# Side-chain changes in a nanobody against an anti-sigma factor antagonist

The target was an anti-sigma factor antagonist from Verrucomicrobiota.

Target sequence: MKPTVRTHPNAVVIELEGDADLATVPEFQKIVREQMKAGVKRLIIDFTKVTFVNTPVWAVVVEYYQHASSSGTEFALAGIQGRVDASFKIVRLGDFITHLPTVEAALTATDLTSKR

Starting nanobody (VHH), numbered sequentially: QVQLQESGGGLVQAGGSLRLSCAASGSIIRGAFPGWYRQAPGKQREFVAISIASLTRYAGSVKGRFTISRDNAKNTVYLQMNSLEPEDTAVYYCNVLLDDGLYWGQGTQVTVSA

Predicted structure:
């Protein structure tokens, strides 16, 4: 499975789907790196169609959260549900990474700066 | 699968230090996300520290006093606990999140006397 890039006027949405695991990592990293180099204002990782996530993919999420924080790019996760939500809670990324119920919420938010 | 065994707990006076170890067997933890949790009598288990790839995070009550680390060659995770307070008294559990699941240790008792 390959991530899908969806471009919006002030944001890029990177859509993952199915099982997001070690096999996903090379293309996911490549895409995120390209978008960060292009200087996007807001980067949204869409988990709406994702059924499973494990540590290799969460590690990529952490890497680019840190890069976005240092570069001033707004960074958010969207659509985390089901088994993915259980994994997300275990790694405690929600304590410091902005996450919203839907991609639409993430696209329309006025400020995606991490809270709490 | 992985099995985790904590050690290094014990009785220490307030202001003292302890280093907890969590030895893993069965699987290599190099790609894992290890964490430490604790449970005081009558309370729910609470987060202490986690190592997520290149990032470390701590509960506010222990930040600056506790340090999570690992030695991949020994397949072992550590929690260095400094400036211990009576409120740190609890059973400390390590866990690791691997690509196939979440695994917990059996716990080690830490008691901090005034």
């Amino acid at each position: 499975m390959k991530p899908t890039v969806r471009t919006h006027p002030n944001a890029v949405v990177i859509e993952l789907e199915g099982d997001a695991d070690l096999a996903t990592v090379p293309e996911f990293q490549k895409i995120v790196r390209e978008q960060m180099k292009a200087g996007v204002k807001r980067l949204i990782i869409d988990f709406t169609k994702v059924t499973f996530v494990n540590t290799p993919v969460w590690a990529v999420v952490v890497e680019y959260y840190q890069h976005a924080s240092s570069s001033g790019t707004e960074f958010a996760l969207a659509g985390i549900q089901g088994r993915v939500d259980a994994s997300f809670k275990i790694v405690r990324l929600g304590d410091f990474i902005t996450h919203l119920p839907t991609v639409e919420a993430a696209l329309t938010a006025t400020d995606l700066t991490s809270k709490r | 699968q992985v099995q985790l065994q904590e050690s290094g707990g014990g009785l220490v006076q307030a202001g003292g230090s302890l280093r907890l170890s969590c030895a893993a067997s069965g699987s290599i933890i190099r790609g894992a996300f290890p964490g430490w949790y604790r449970q005081a009598p009558g309370k729910q288990r609470e987060f202490v520290a986690i190592s997520i790839a290149s990032l470390t995070r701590y509960a506010g009550s222990v930040k600056g006093r506790f340090t999570i680390s690992r030695d991949n060659a020994k397949n072992t995770v550590y929690l260095q606990m400094n400036s211990l307070e009576p409120e740190d008294t609890a059973v400390y559990y390590c866990n690791v999140l691997l690509d196939d699941g979440l695994y917990w240790g059996q716990g080690t008792q830490v008691t901090v006397s005034a």

All structures were computed models of the complex, and all binding outcomes were predictions rather than measurements.

## The binder loops facing target T55, I90 and F96

In the presence of binder changes G31Y and L102H, predicted binding was diminished, so the starting design remained the template. G31 in CDR1 had only grazed target T55, while L102 in CDR3 had rested against target I90. The candidate could not be placed reliably, but a polar histidine may have been a poor partner for that isoleucine.

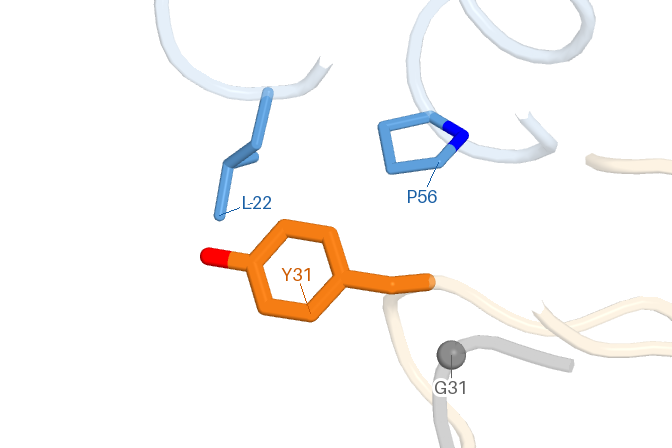
G31Y near target L22 and P56, with the old residue in gray, the new in orange and the target's in blue. These views use one predicted model apiece and draw its polar contacts as dashes; the discussion ignores those that don't recur across predictions.

The main effect of S54D, L97D and L102F was a greatly weakened predicted interaction. In the template, S54 hydrogen-bonded to target Q66, both leucines touched target I90, and L97 also met target T55. No dependable complex emerged. Burying an aspartate in the largely nonpolar site at position 97 was one plausible cost.

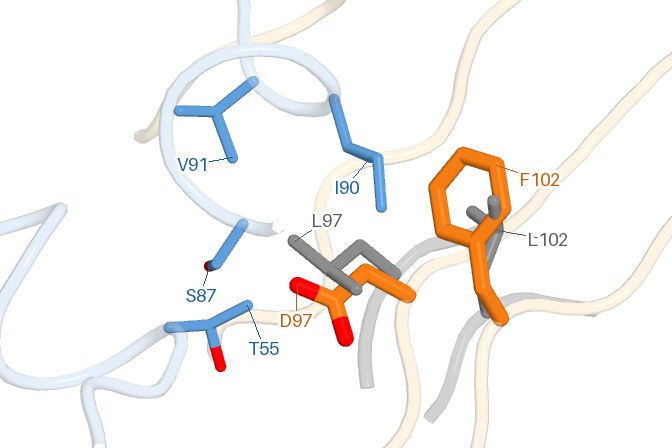
L97D and L102F overlaid on the template's pose, beside target T55, S87, I90 and V91.

F33L, R57I and L98F probably impaired binding severely, according to the modelling, and left the binding mode unresolved. Binder F33 had spanned target T55, W58, A59 and V91, a patch that the smaller leucine might not cover. R57 had lain against target F96, whereas L98 had hardly reached target T55.

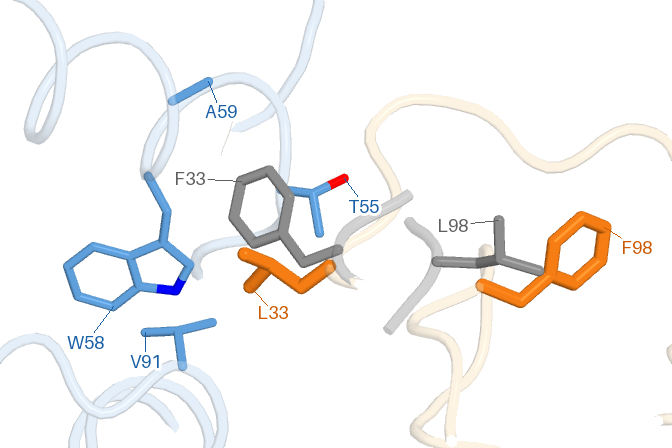
F33L and L98F overlaid on the template's pose, beside target T55, W58, A59 and V91.

The R57M and L102A candidate looked like a large step backward in predicted binding. It altered the binder's contacts with target F96 and I90, respectively, and gave no trustworthy structure. Methionine removed a positive charge, and alanine may have been too short to reach target I90.

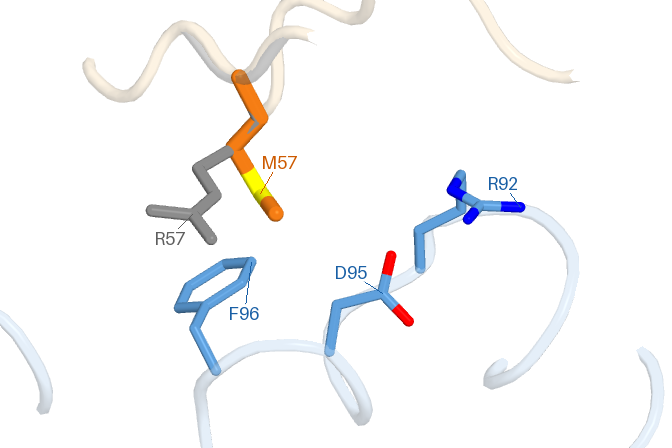
R57M overlaid on the template's pose, beside target R92, D95 and F96.

## CDR2 and the backbone around target T55

With I52V and G101A, the binder was predicted to hold the target more avidly, and this candidate became the template. Binder I52 had touched target V62, L93 and F96; the shorter valine touched V91 and L93. Position 101 made no persistent contact before or after. Elsewhere, binder A53 reached target V62, and binder D99 exchanged packing against target N54 for hydrogen bonds to T55, one between the two backbones. A smaller side chain or a stiffer CDR3 may have let the loops settle differently.

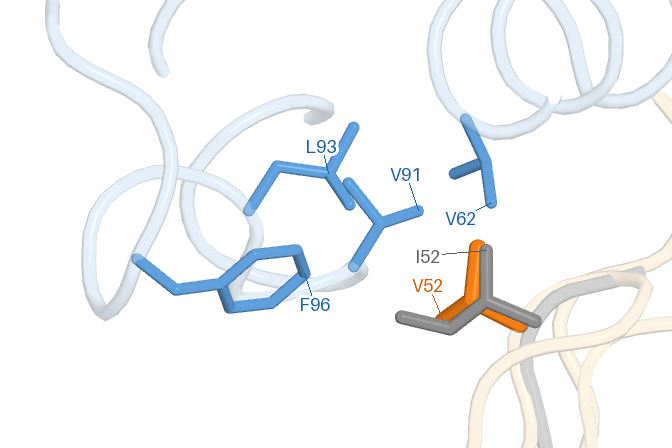
I52V among target V62, V91, L93 and F96.

In the predictions, G31Y, I50M and D99S appeared to compromise binding. Y31 gained a hydrogen bond to target T55 involving the backbone, and framework residue M50 extended the isoleucine's contact with target V91 to R92. S99 kept the aspartate's hydrogen bonds to target T55. These contacts did not explain the decline.

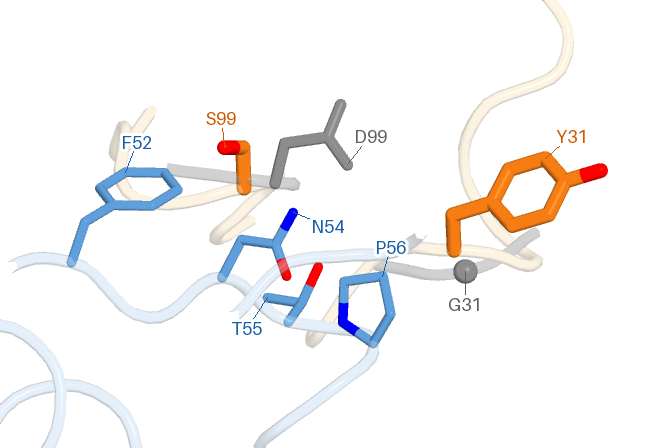
D99S and G31Y near target F52, N54, T55 and P56.

In the presence of D99S and D100T, modelled binding was reduced. S99 again preserved the bonds to target T55, T100 added target N54 to the existing F52 contact, and binder G31 gained a backbone hydrogen bond to T55. Since no contact was lost, removing two negative charges from CDR3 may have mattered.

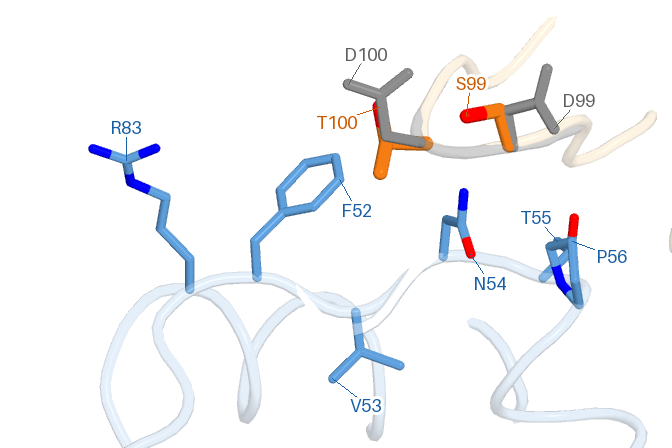
D99S and D100T beside target F52 through P56 and R83.

## The helical surface around target A59, I90 and V91

The chief consequence of F33L, L55Q and L97P was a much weaker computed interaction. The changes removed the binder's aromatic ring from target W58 and its neighbours, put a polar amide where L55 had met target V62 and F96, and replaced the leucine against target T55 and I90. Proline could also have distorted CDR3, although no reliable structure was available to show this.

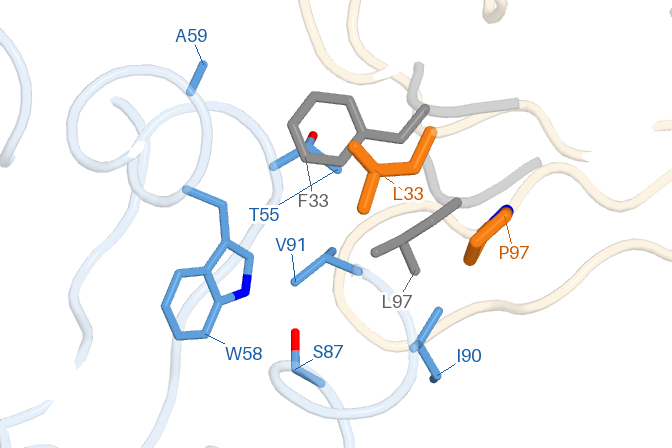
F33L and L97P overlaid on the template's pose, near target T55, W58, I90 and V91.

S54M and L97I probably impaired binding, as modelled. Methionine lacked the hydroxyl with which S54 had bonded to target Q66, and found no lasting partner. I97 kept target I90 but traded T55 for V91. Binder V52 and A53 lost their respective contacts with target V91 and V62, and new contacts between binder D99 and target N54 apparently did not compensate.

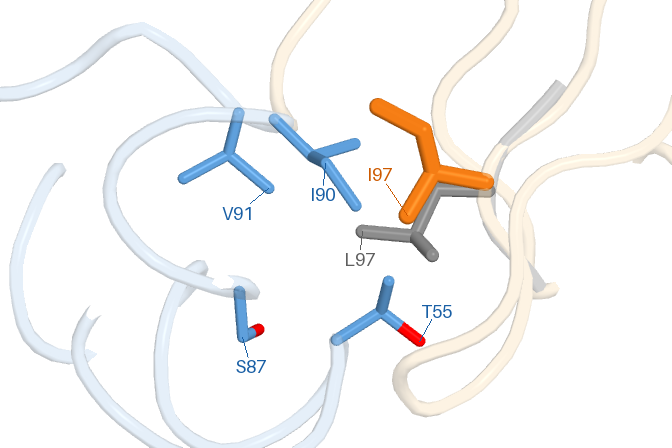
L97I beside target T55, S87, I90 and V91.

The G31Y, S54T and L97Y candidate looked like an improvement in predicted binding and became the template. Where glycine had offered almost nothing, Y31 lay against target L22, P56 and A59 and made a backbone hydrogen bond with T55. T54 retained a hydroxyl and the bond to target Q66. Y97 kept the leucine's contacts with target T55 and I90, added V91 and hydrogen-bonded to S87. Tyrosine plausibly suited this nonpolar patch with its polar edge, but the gain could not be assigned to any one change.

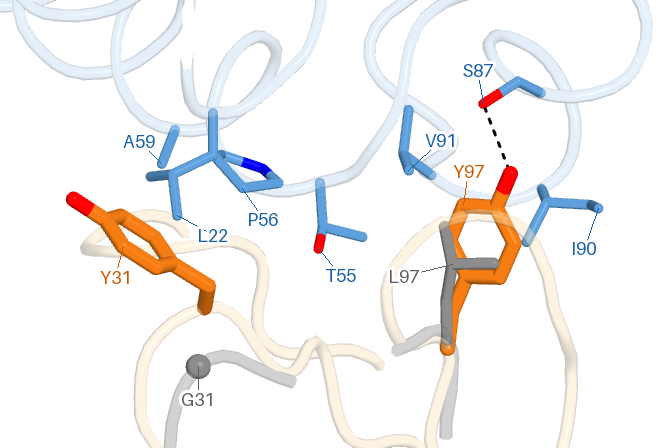
L97Y and G31Y with target L22, T55, P56, A59, S87, I90 and V91.

## Polar contacts at target Q66, S87 and D95

In the calculations, T54S and L98Y appeared to compromise binding severely. Locally, little differed: S54 still bonded to target Q66, and position 98 still only brushed target T55. Binder Y31, however, lost its packing against target L22, P56 and A59. Because serine had served in earlier templates, an indirect disturbance of CDR1 by the bulkier Y98 seemed the likelier cause.

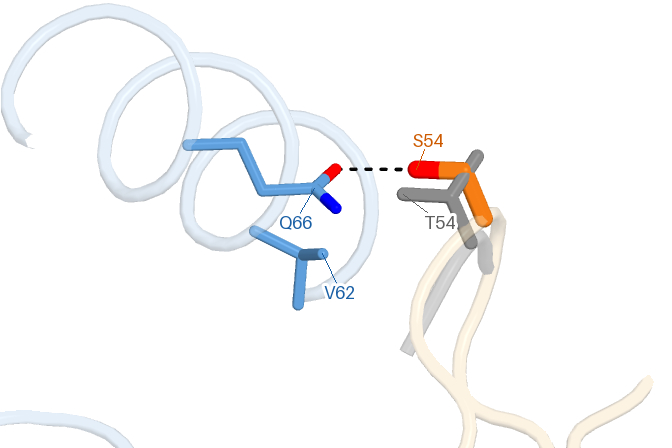
T54S beside target V62 and Q66.

In the presence of R57H, Y97W and D99E, predicted binding fell sharply. H57 still touched target D95 and F96, but a hydrogen bond replaced the salt bridge that R57 made to D95 in this template. W97 kept the tyrosine's packing without its hydrogen bond to target S87. E99 lost the bonds to target T55 and merely skimmed the surface. Binder V52 gained target V62, but binder Y31 again lost its packing.

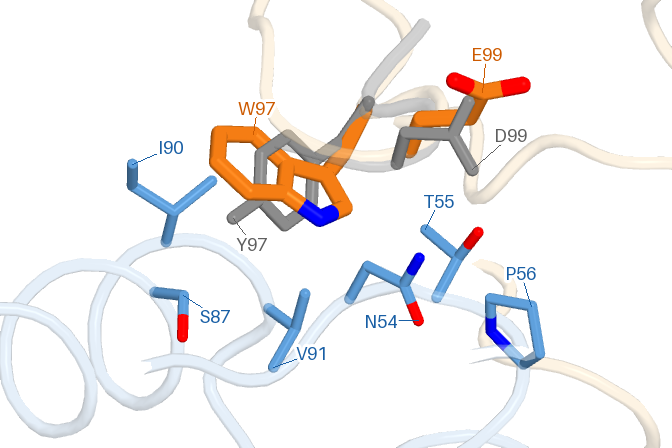
Y97W and D99E near target N54, T55, P56, S87, I90 and V91.

## Binder position 33 and the patch at target W58

With F33L, V52L and L102E, the binder was expected to bind far less avidly. The changes removed the ring facing target W58, enlarged the side chain against target V91 and put a charge beside nonpolar target I90. Any of these could have been disruptive, and the complex was too uncertain to distinguish them.

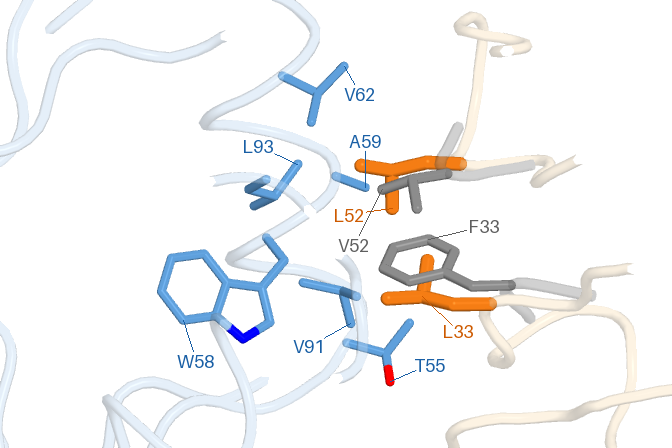
V52L and F33L overlaid on the template's pose, near target W58, A59, V62, V91 and L93.

Taken together, F33W, T54E and L98Y greatly weakened the predicted interaction, and no orientation was well supported. Tryptophan may have been too large for the phenylalanine's site, while glutamate replaced the hydroxyl that had bonded to target Q66. Y98, at a position with little direct contact, had accompanied a large decline before.

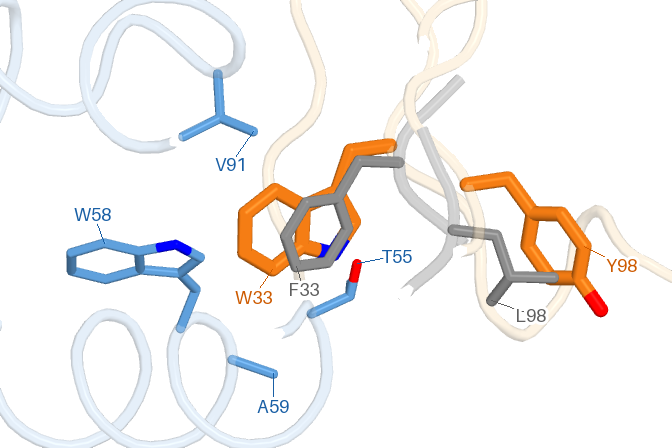
F33W and L98Y overlaid on the template's pose, beside target T55, W58, A59 and V91.

F33Y, L55Y and D99Y probably impaired binding greatly, judging from the prediction. Y33 hydrogen-bonded to the target backbone at T55 and A59 and still touched T55 and V91, but no longer packed against W58 or A59. Y55 added target Y65 to the leucine's contacts, and Y99 added target N54 while keeping the T55 bonds. Binder Y31 lost target L22, P56 and its bond to T55. The additions seemingly could not replace the lost CDR1 contacts.

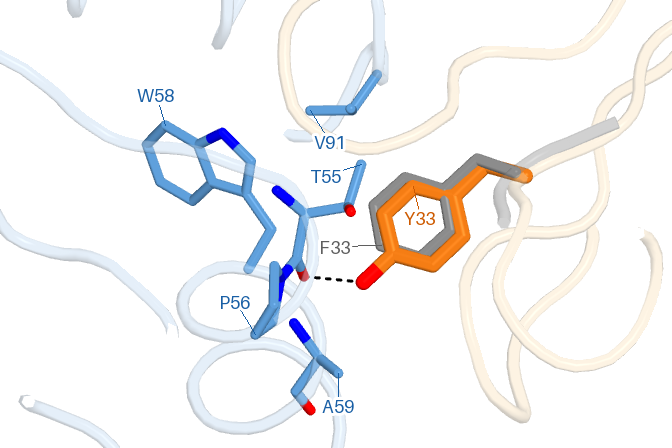
F33Y among target T55, P56, W58, A59 and V91.

The F33L, V52L and Y97L candidate looked like a major setback in computed binding. Its contacts could not be established. Leucine removed both rings that had met target T55 and V91, along with the hydroxyl bonded to target S87, and at binder position 52 it may have crowded target V91.

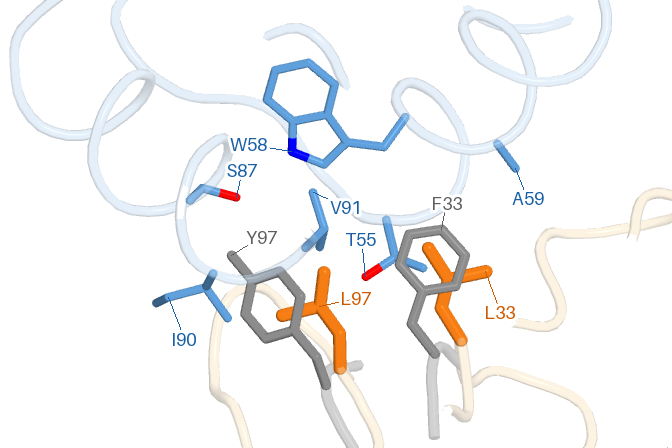
Y97L and F33L overlaid on the template's pose, near target T55, W58, S87, I90 and V91.

## The complete interface

The best design carried I52V and G101A together with G31Y, S54T and L97Y. It was predicted to bind far better than the starting nanobody, with moderate confidence in the modelled interface.

Final sequence: QVQLQESGGGLVQAGGSLRLSCAASGSIIRYAFPGWYRQAPGKQREFVAISVATLTRYAGSVKGRFTISRDNAKNTVYLQMNSLEPEDTAVYYCNVYLDDALYWGQGTQVTVSA

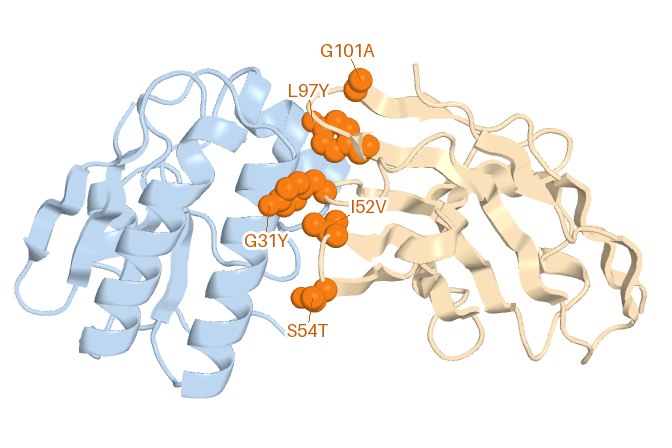
The final complex, with the target in pale blue, the binder in pale orange and side chains differing from the start as orange spheres.

Because changes always came in groups, preferences at single positions remained inferences. The predictions favored an aromatic core on the binder: phenylalanine at 33 against target T55, W58, A59 and V91, and tyrosine at 97 covering target I90 and V91 while bonding to S87. Tyrosine at 31 accompanied a gain only when it packed against target L22, P56 and A59.

Around that core, they favored a compact valine at 52, a small hydroxyl side chain at 54 for target Q66, and leucines at 55 and 102 for target F96 and I90. Binder F47, I50 and A53 supplied further packing. Binder R57 and D100 formed salt bridges with target D95 and R83, and D99 held target T55 through backbone hydrogen bonds.

The predictions disfavored every combination that replaced binder F33, R57, D99 or L102, put an aromatic residue at 98, or placed an acid at 54 or 97. Extra contacts alone were no assurance of better predicted binding, particularly when CDR1 packing was lost.